# Redesigning a minibinder against a Tissierellia phosphoesterase

The starting design was a 66-residue minibinder that lay against a phosphoesterase from Tissierellia, using its first strand and its second helix.

Target sequence: MKIGFISDTHGYLEDTKKALGILDGCDRILHLGDVLAPGPRNGIHPGYDAKELAEVFAGRDDIFMVKGNCDADVDEQVMDRKFLDNVEVFLEWGDLKIFALHGYRESIEERVENAKKLGADIVVVGHTHIKVFEKMKGIIYMCPGSPTLPKDDSKSVVIYEDGIFNFYNVDTSEIISSYKIGD

Starting binder sequence: MRLLYLRDERVDGIPYYRVLLRAPSGDLVRYRRRGDRSRFRGEDPAAVAEARRAYREDPNLRAAIR

All structures and binding outcomes described here were computed, not measured.

The binder's first strand paired with a target strand, through backbone hydrogen bonds from Leu4 and Leu6 to target Phe90 and from Leu6 to target Glu92. Binder Leu3 rested against target Phe64 and Val89. On the helix, Asn60, Ala63 and Ala64 gathered around the same Phe64, while Arg62 formed a salt bridge with target Asp61.

Each variant was built on, and compared with, the best design up to that point, called the template. Replacements always refer to the binder.

## Arg2Glu, Asp58Lys and Asn60Leu

With Arg2Glu, Asp58Lys and Asn60Leu, predicted affinity was far lower, and no reliable binding mode emerged. In the template, Arg2 lay against target Asp85, Asp58 hydrogen-bonded to the backbone of target Lys82, and Asn60 bonded to target Met65 and Arg81. A leucine side chain cannot make those bonds, and the two charge reversals may have added repulsion.

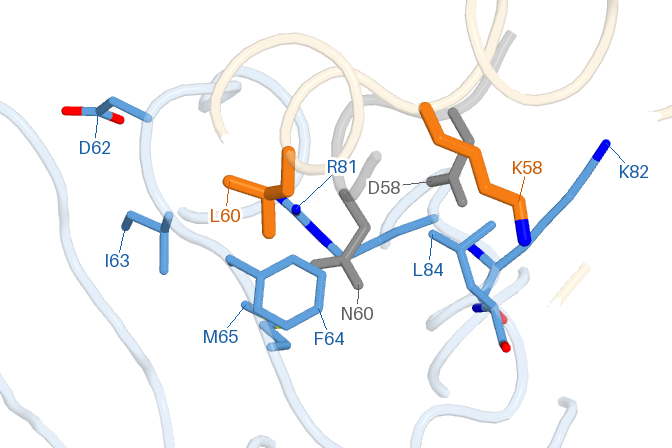
Asn60Leu and Asp58Lys overlaid on the earlier pose, with old side chains gray, new ones orange, and target residues, including Phe64, Arg81 and Lys82, blue. Dashes in these pictures mark polar contacts in a single prediction; the description keeps to bonds found in a majority of the models.

## Leu3Phe and Leu61Met

The variant carrying Leu3Phe and Leu61Met ranked far worse and could not be placed with confidence. Leu3 had fitted against target Phe64 and Val89, whereas Leu61 had no lasting contact. An aromatic ring may have been too bulky for that hydrophobic patch, although it was not tested alone.

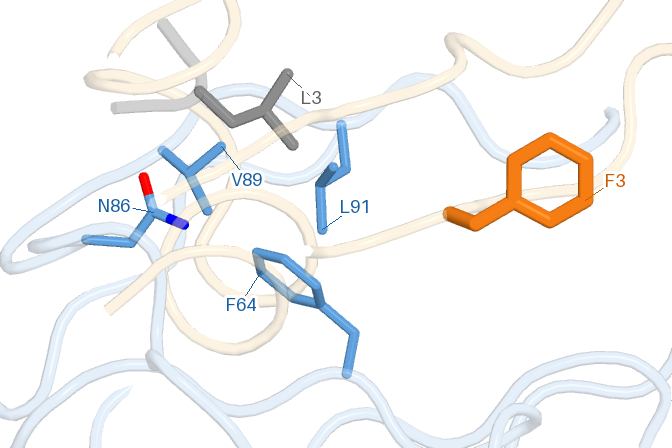
Leu3Phe overlaid on the earlier pose, with target Phe64, Asn86 and Val89.

## Arg2Val, Arg7Leu and Glu57Arg

Together, Arg2Val, Arg7Leu and Glu57Arg were expected to reduce affinity greatly, leaving the binder's position uncertain. Arg2 had touched target Asp85 and Arg7 target Phe90, while Glu57 had no regular partner. Removing two positive charges from a strand that ran past acidic target residues was a plausible cause.

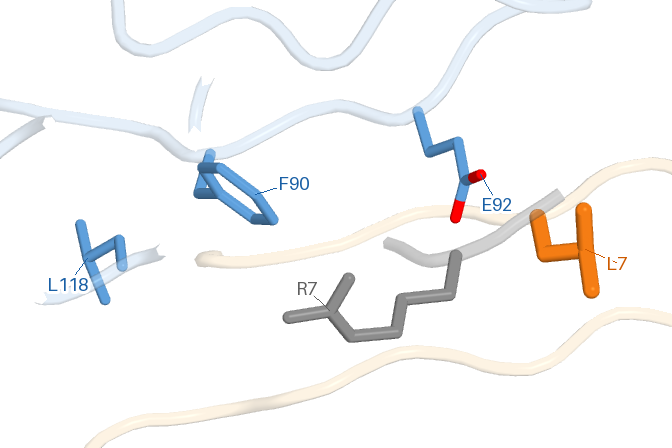
Arg7Leu with target Phe90, Glu92 and Leu118.

## Arg2Thr, Glu57Asp and Leu61Asp

Arg2Thr, Glu57Asp and Leu61Asp gave much lower predicted affinity and no dependable pose. Of the original residues, only Arg2 had steadily touched the target, at Asp85. Losing that contact may have mattered, but a charged aspartate in place of leucine could also have destabilized the binder's second helix.

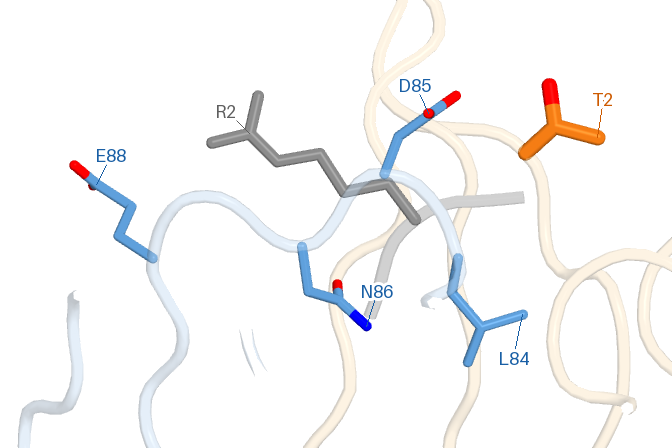
Arg2Thr overlaid on the earlier pose, with target Asp85, Asn86 and Glu88.

## Pro59Asn and Ala63Met

Combining Pro59Asn with Ala63Met made the design rank far worse, with no convincing placement. Pro59 had leaned on target Asp61 and Arg81, and Ala63 had nestled against target residues Asp61 through Phe64. That snug site probably lacked room for methionine, and losing proline may have loosened the start of the helix.

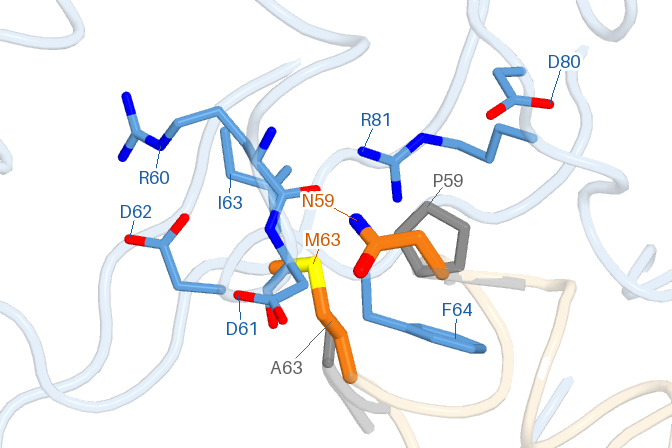
Ala63Met and Pro59Asn overlaid on the earlier pose, with target Asp61, Phe64 and Arg81.

## Leu6Ala, Val19Leu and Leu28Arg

Together, Leu6Ala, Val19Leu and Leu28Arg were expected to enhance affinity greatly, and this variant became the template. Ala6 kept the backbone hydrogen bonds to target Phe90 and Glu92, which required no large side chain. Binder positions 19 and 28 had no persistent target contact before or after.

Nearby, binder Tyr5 came to rest against target Glu92 and hydrogen-bonded to it, while Arg7 left target Phe90 and Arg66 left target Asp62. A smaller residue at position 6 may have let the strands settle together, but effects of the other two replacements on the fold could not be excluded.

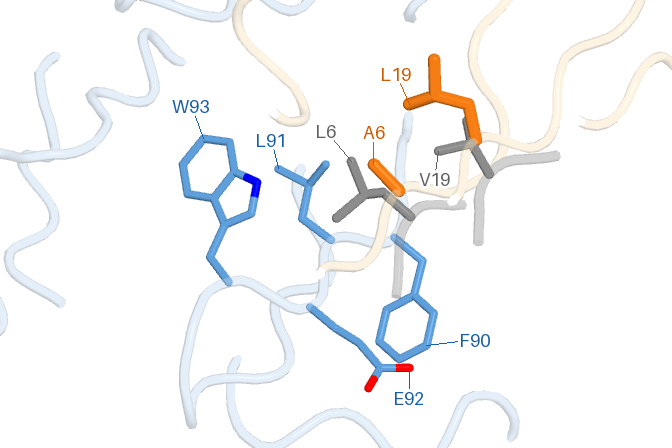
Leu6Ala and Val19Leu with target Phe90, Leu91, Glu92 and Trp93.

## Tyr17Arg and Asp27Glu

With Tyr17Arg and Asp27Glu, predicted affinity was higher, and both were carried forward. Their own contacts did not explain it: Tyr17 had only grazed target Arg28, Arg17 put a like charge beside that residue, and position 27 had no steady partner. The benefit may have come through binder Arg66, which gained a salt bridge to target Asp62 and traded its packing against target Arg28 for a backbone hydrogen bond.

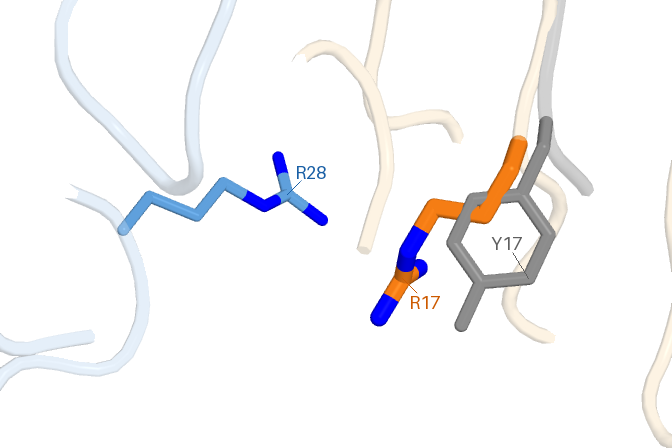
Tyr17Arg with target Arg28.

## Leu3Gln, Asp8Lys and Asp58Ala

The variant with Leu3Gln, Asp8Lys and Asp58Ala ranked far worse, and its binding mode was unresolved. In the template, Asp8 now formed a salt bridge with target Arg28 and hydrogen bonds to the backbone of target Glu92 and Gly94. Lysine would probably repel that arginine. Glutamine also made position 3 polar where it had faced target Phe64 and Val89, and Ala58 had no side-chain group to bond with target Lys82.

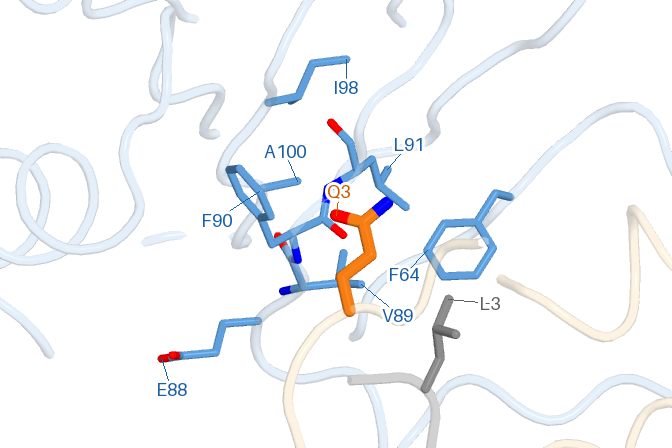
Leu3Gln overlaid on the earlier pose, with target Phe64, Val89 and Leu91.

## Asp8His and Asp58Glu

Asp8His and Asp58Glu lowered predicted affinity sharply. His8 retained a backbone hydrogen bond to target Glu92 and touched target Gly94, but the salt bridge to target Arg28 was gone. Glu58 still lay against target Lys82 without bonding to its backbone. Binder Asn60 lost its own bond to that backbone, and Pro59 parted from target Arg81. Since glutamate preserved the charge, side-chain length seemed important to the contacts around position 58.

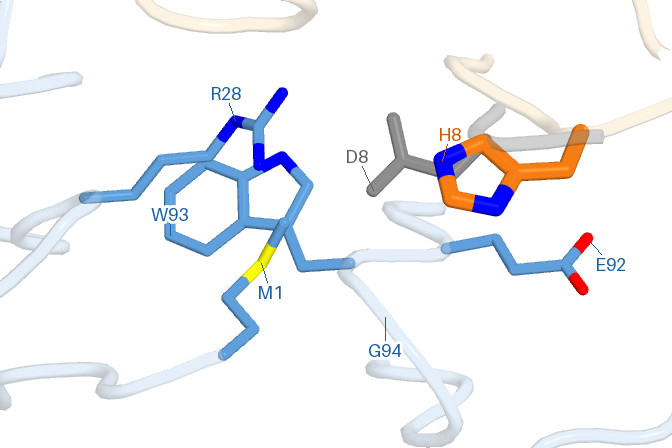
Asp8His with target Arg28, Glu92 and Gly94.

## Met1Arg, Pro59Val and Arg66Glu

After Met1Arg, Pro59Val and Arg66Glu, the design ranked far worse and lacked a trustworthy pose. Binder Met1 had merely brushed target Asp85, but Pro59 had sat against target Gly59, Asp61 and Arg81, and Arg66 had paired with target Asp62. Putting glutamate beside that acidic loop likely turned attraction into repulsion, perhaps compounded by the loss of proline.

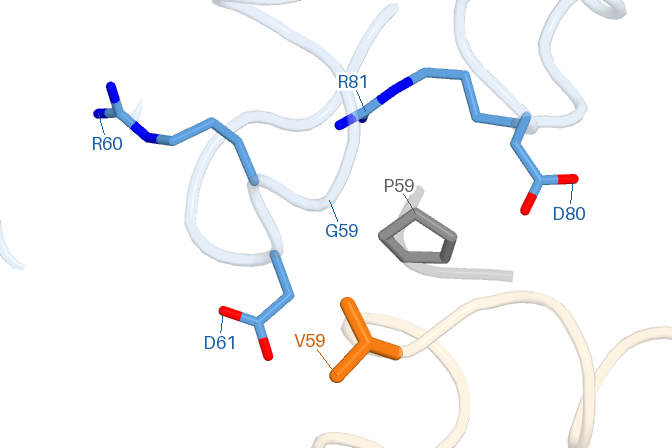
Pro59Val overlaid on the earlier pose, with target Gly59, Asp61 and Arg81.

## Arg2Asn, Asp8Leu and Ala64Tyr

Arg2Asn, Asp8Leu and Ala64Tyr were expected to reduce affinity by a wide margin, and the complex could not be modelled reliably. Leucine could not replace the Asp8 salt bridge to target Arg28, and asparagine removed the positive charge near target Asp85. Ala64 had touched target Phe64 and made a backbone hydrogen bond to target Trp93, in a space probably too tight for tyrosine.

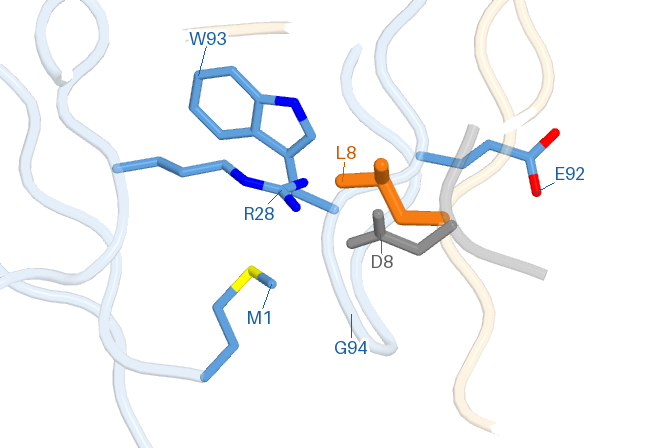
Asp8Leu overlaid on the earlier pose, with target Arg28, Glu92 and Gly94.

## Arg17Ala, Asp58Asn and Ile65Val

Arg17Ala, Asp58Asn and Ile65Val left predicted affinity about unchanged, so the template was retained. Asn58 preserved both the packing and the hydrogen bond with target Lys82, suggesting that shape mattered more than charge there. Ala17 removed the like charge near target Arg28, which Val65, like isoleucine, only skimmed. Any relief may have been offset as Asp8 lost its bond to target Gly94 and Arg66 its salt bridge to target Asp62.

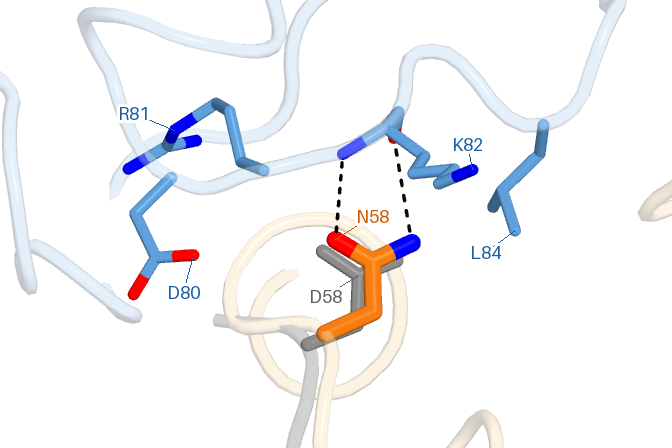
Asp58Asn with target Asp80, Arg81 and Lys82.

## Glu9Gly, Val11Ile and Arg39Ser

The variant carrying Glu9Gly, Val11Ile and Arg39Ser ranked better and became the template. None of these positions consistently touched the target, so the effect was presumably indirect. Binder Asp8 gained contact with target Met1 and now bonded to the backbone of target Gly94 through its own backbone. Arg66 went back to packing against target Arg28 instead of hydrogen-bonding to it. Glycine's flexibility may have helped extend the strand pairing, though no variant isolated it.

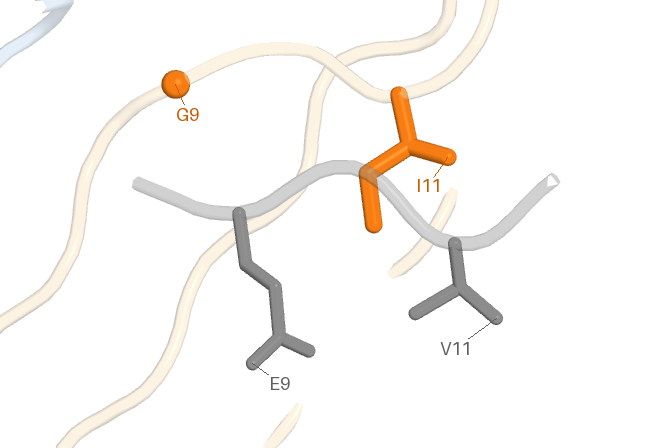
Glu9Gly and Val11Ile, with the old binder overlaid on the new pose and no target residue near enough to draw.

## Asp58Thr, Arg62Lys and Arg66Ser

With Asp58Thr, Arg62Lys and Arg66Ser, predicted affinity fell steeply, and no clear pose was found. Both arginines had formed salt bridges with target Asp61 in the template. Serine could not do so, and lysine might not have matched arginine's reach. Branched threonine may also have disturbed the bond from position 58 to target Lys82.

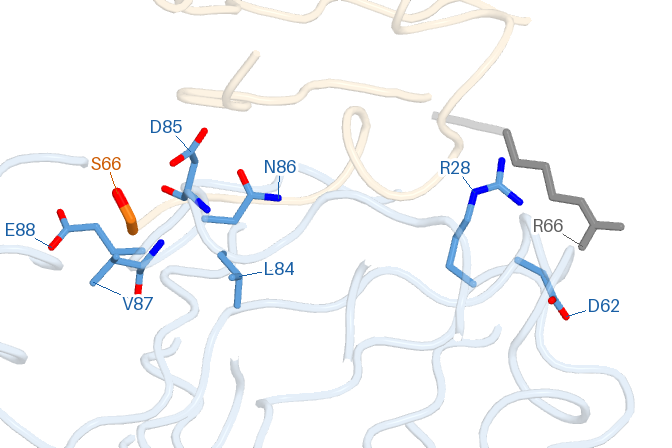
Arg66Ser overlaid on the earlier pose, with target residues including Arg28 and Asp62.

## Met1Lys, Arg2Tyr and Pro59Asn

The combination of Met1Lys, Arg2Tyr and Pro59Asn ranked far worse, with the binder's placement in doubt. It altered both residues beside target Asp85 and removed the proline that had fitted against target Gly59, Asp61 and Arg81. Either site could have been responsible, as both had also been altered in earlier low-ranking variants.

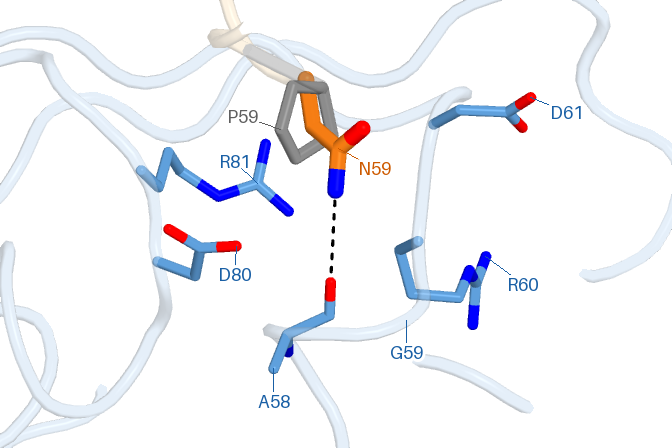
Pro59Asn with target Gly59, Asp61 and Arg81.

## Glu43Arg, Ala64Val and Ile65Val

Glu43Arg, Ala64Val and Ile65Val were expected to reduce affinity substantially. Val64 kept neither of alanine's contacts, with target Phe64 and Trp93. Binder Pro59 also lost target Gly59, Ala63 lost target Asp61, and position 65 no longer brushed target Arg28. Position 43 stayed out of contact, and Ile65Val had appeared in a neutral variant, so the likeliest explanation was that a branched residue at 64 pushed the helix away.

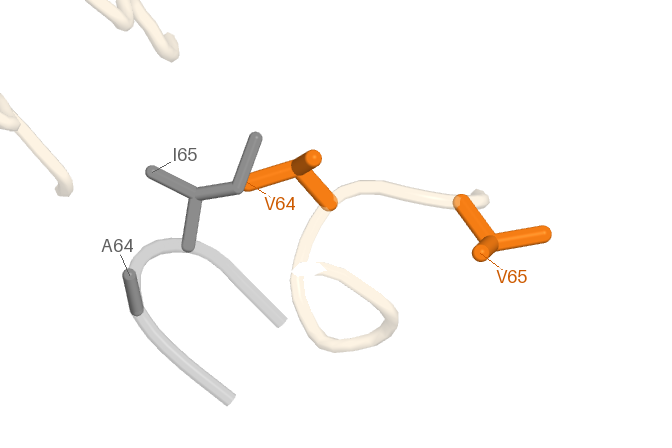
Ala64Val and Ile65Val, with the old binder overlaid on the new pose and no target residue near enough to draw.

## Ala6Ile, Ile11Val and Arg32His

Ala6Ile, Ile11Val and Arg32His gave much lower predicted affinity. Ile6 kept the backbone bonds and added contact with target Leu91, while positions 11 and 32 remained without steady partners. However, packing was lost between binder Tyr5 and target Glu92, binder Asp8 and target Met1, and binder Pro59 and target Gly59. Tyr5 had also lacked that contact when position 6 was leucine, hinting that bulk there compromised the neighbouring fit.

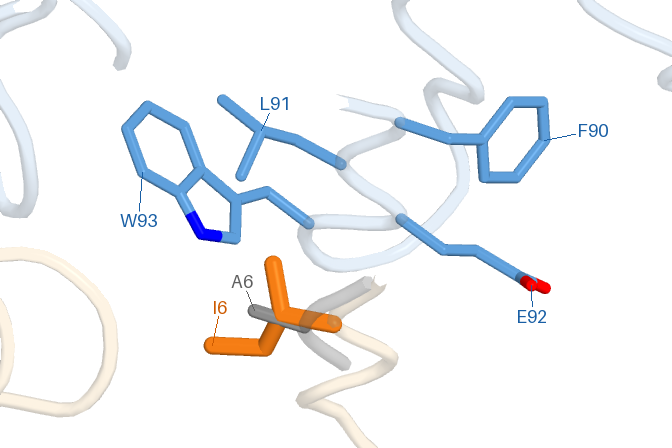
Ala6Ile with target Phe90, Leu91 and Glu92.

## The final design and what the target wants

The best design came from the Glu9Gly, Val11Ile and Arg39Ser variant, which also carried Leu6Ala, Val19Leu, Leu28Arg, Tyr17Arg and Asp27Glu. It ranked far better than the start, and its interface was predicted with confidence.

Final binder sequence: MRLLYARDGRIDGIPYRRLLLRAPSGERVRYRRRGDRSSFRGEDPAAVAEARRAYREDPNLRAAIR

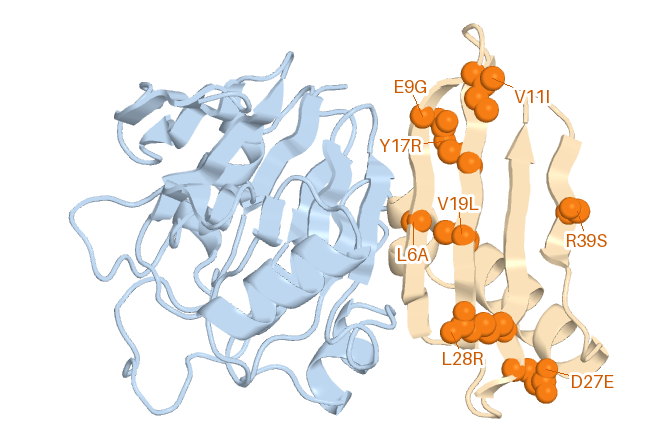
The final complex, with the target pale blue, the binder pale orange, and side chains that differ from the start as orange spheres.

The predictions favored a binder strand whose backbone, at positions 4, 6 and 8, paired with target Phe90, Glu92 and Gly94. Along it, they preferred arginine at 2 beside target Asp85, leucine at 3 against target Phe64 and Val89, a small residue at 6, and aspartate at 8 opposite target Arg28. Binder Tyr5 and Arg7 supplied a hydrogen bond and a salt bridge to target Glu92.

Around the helix, they favored aspartate or asparagine at 58 for the backbone of target Lys82, proline at 59, and a hydrogen-bonding asparagine at 60. Alanines at 63 and 64 fitted against target Phe64, and arginines at 62 and 66 complemented the target's acidic Asp61 and Asp62 loop.

The predictions argued against extra bulk at binder positions 3, 6, 63 and 64, a polar residue at 3, and removing or reversing the paired charges. Because every variant combined several replacements, these preferences for individual positions remained inferences.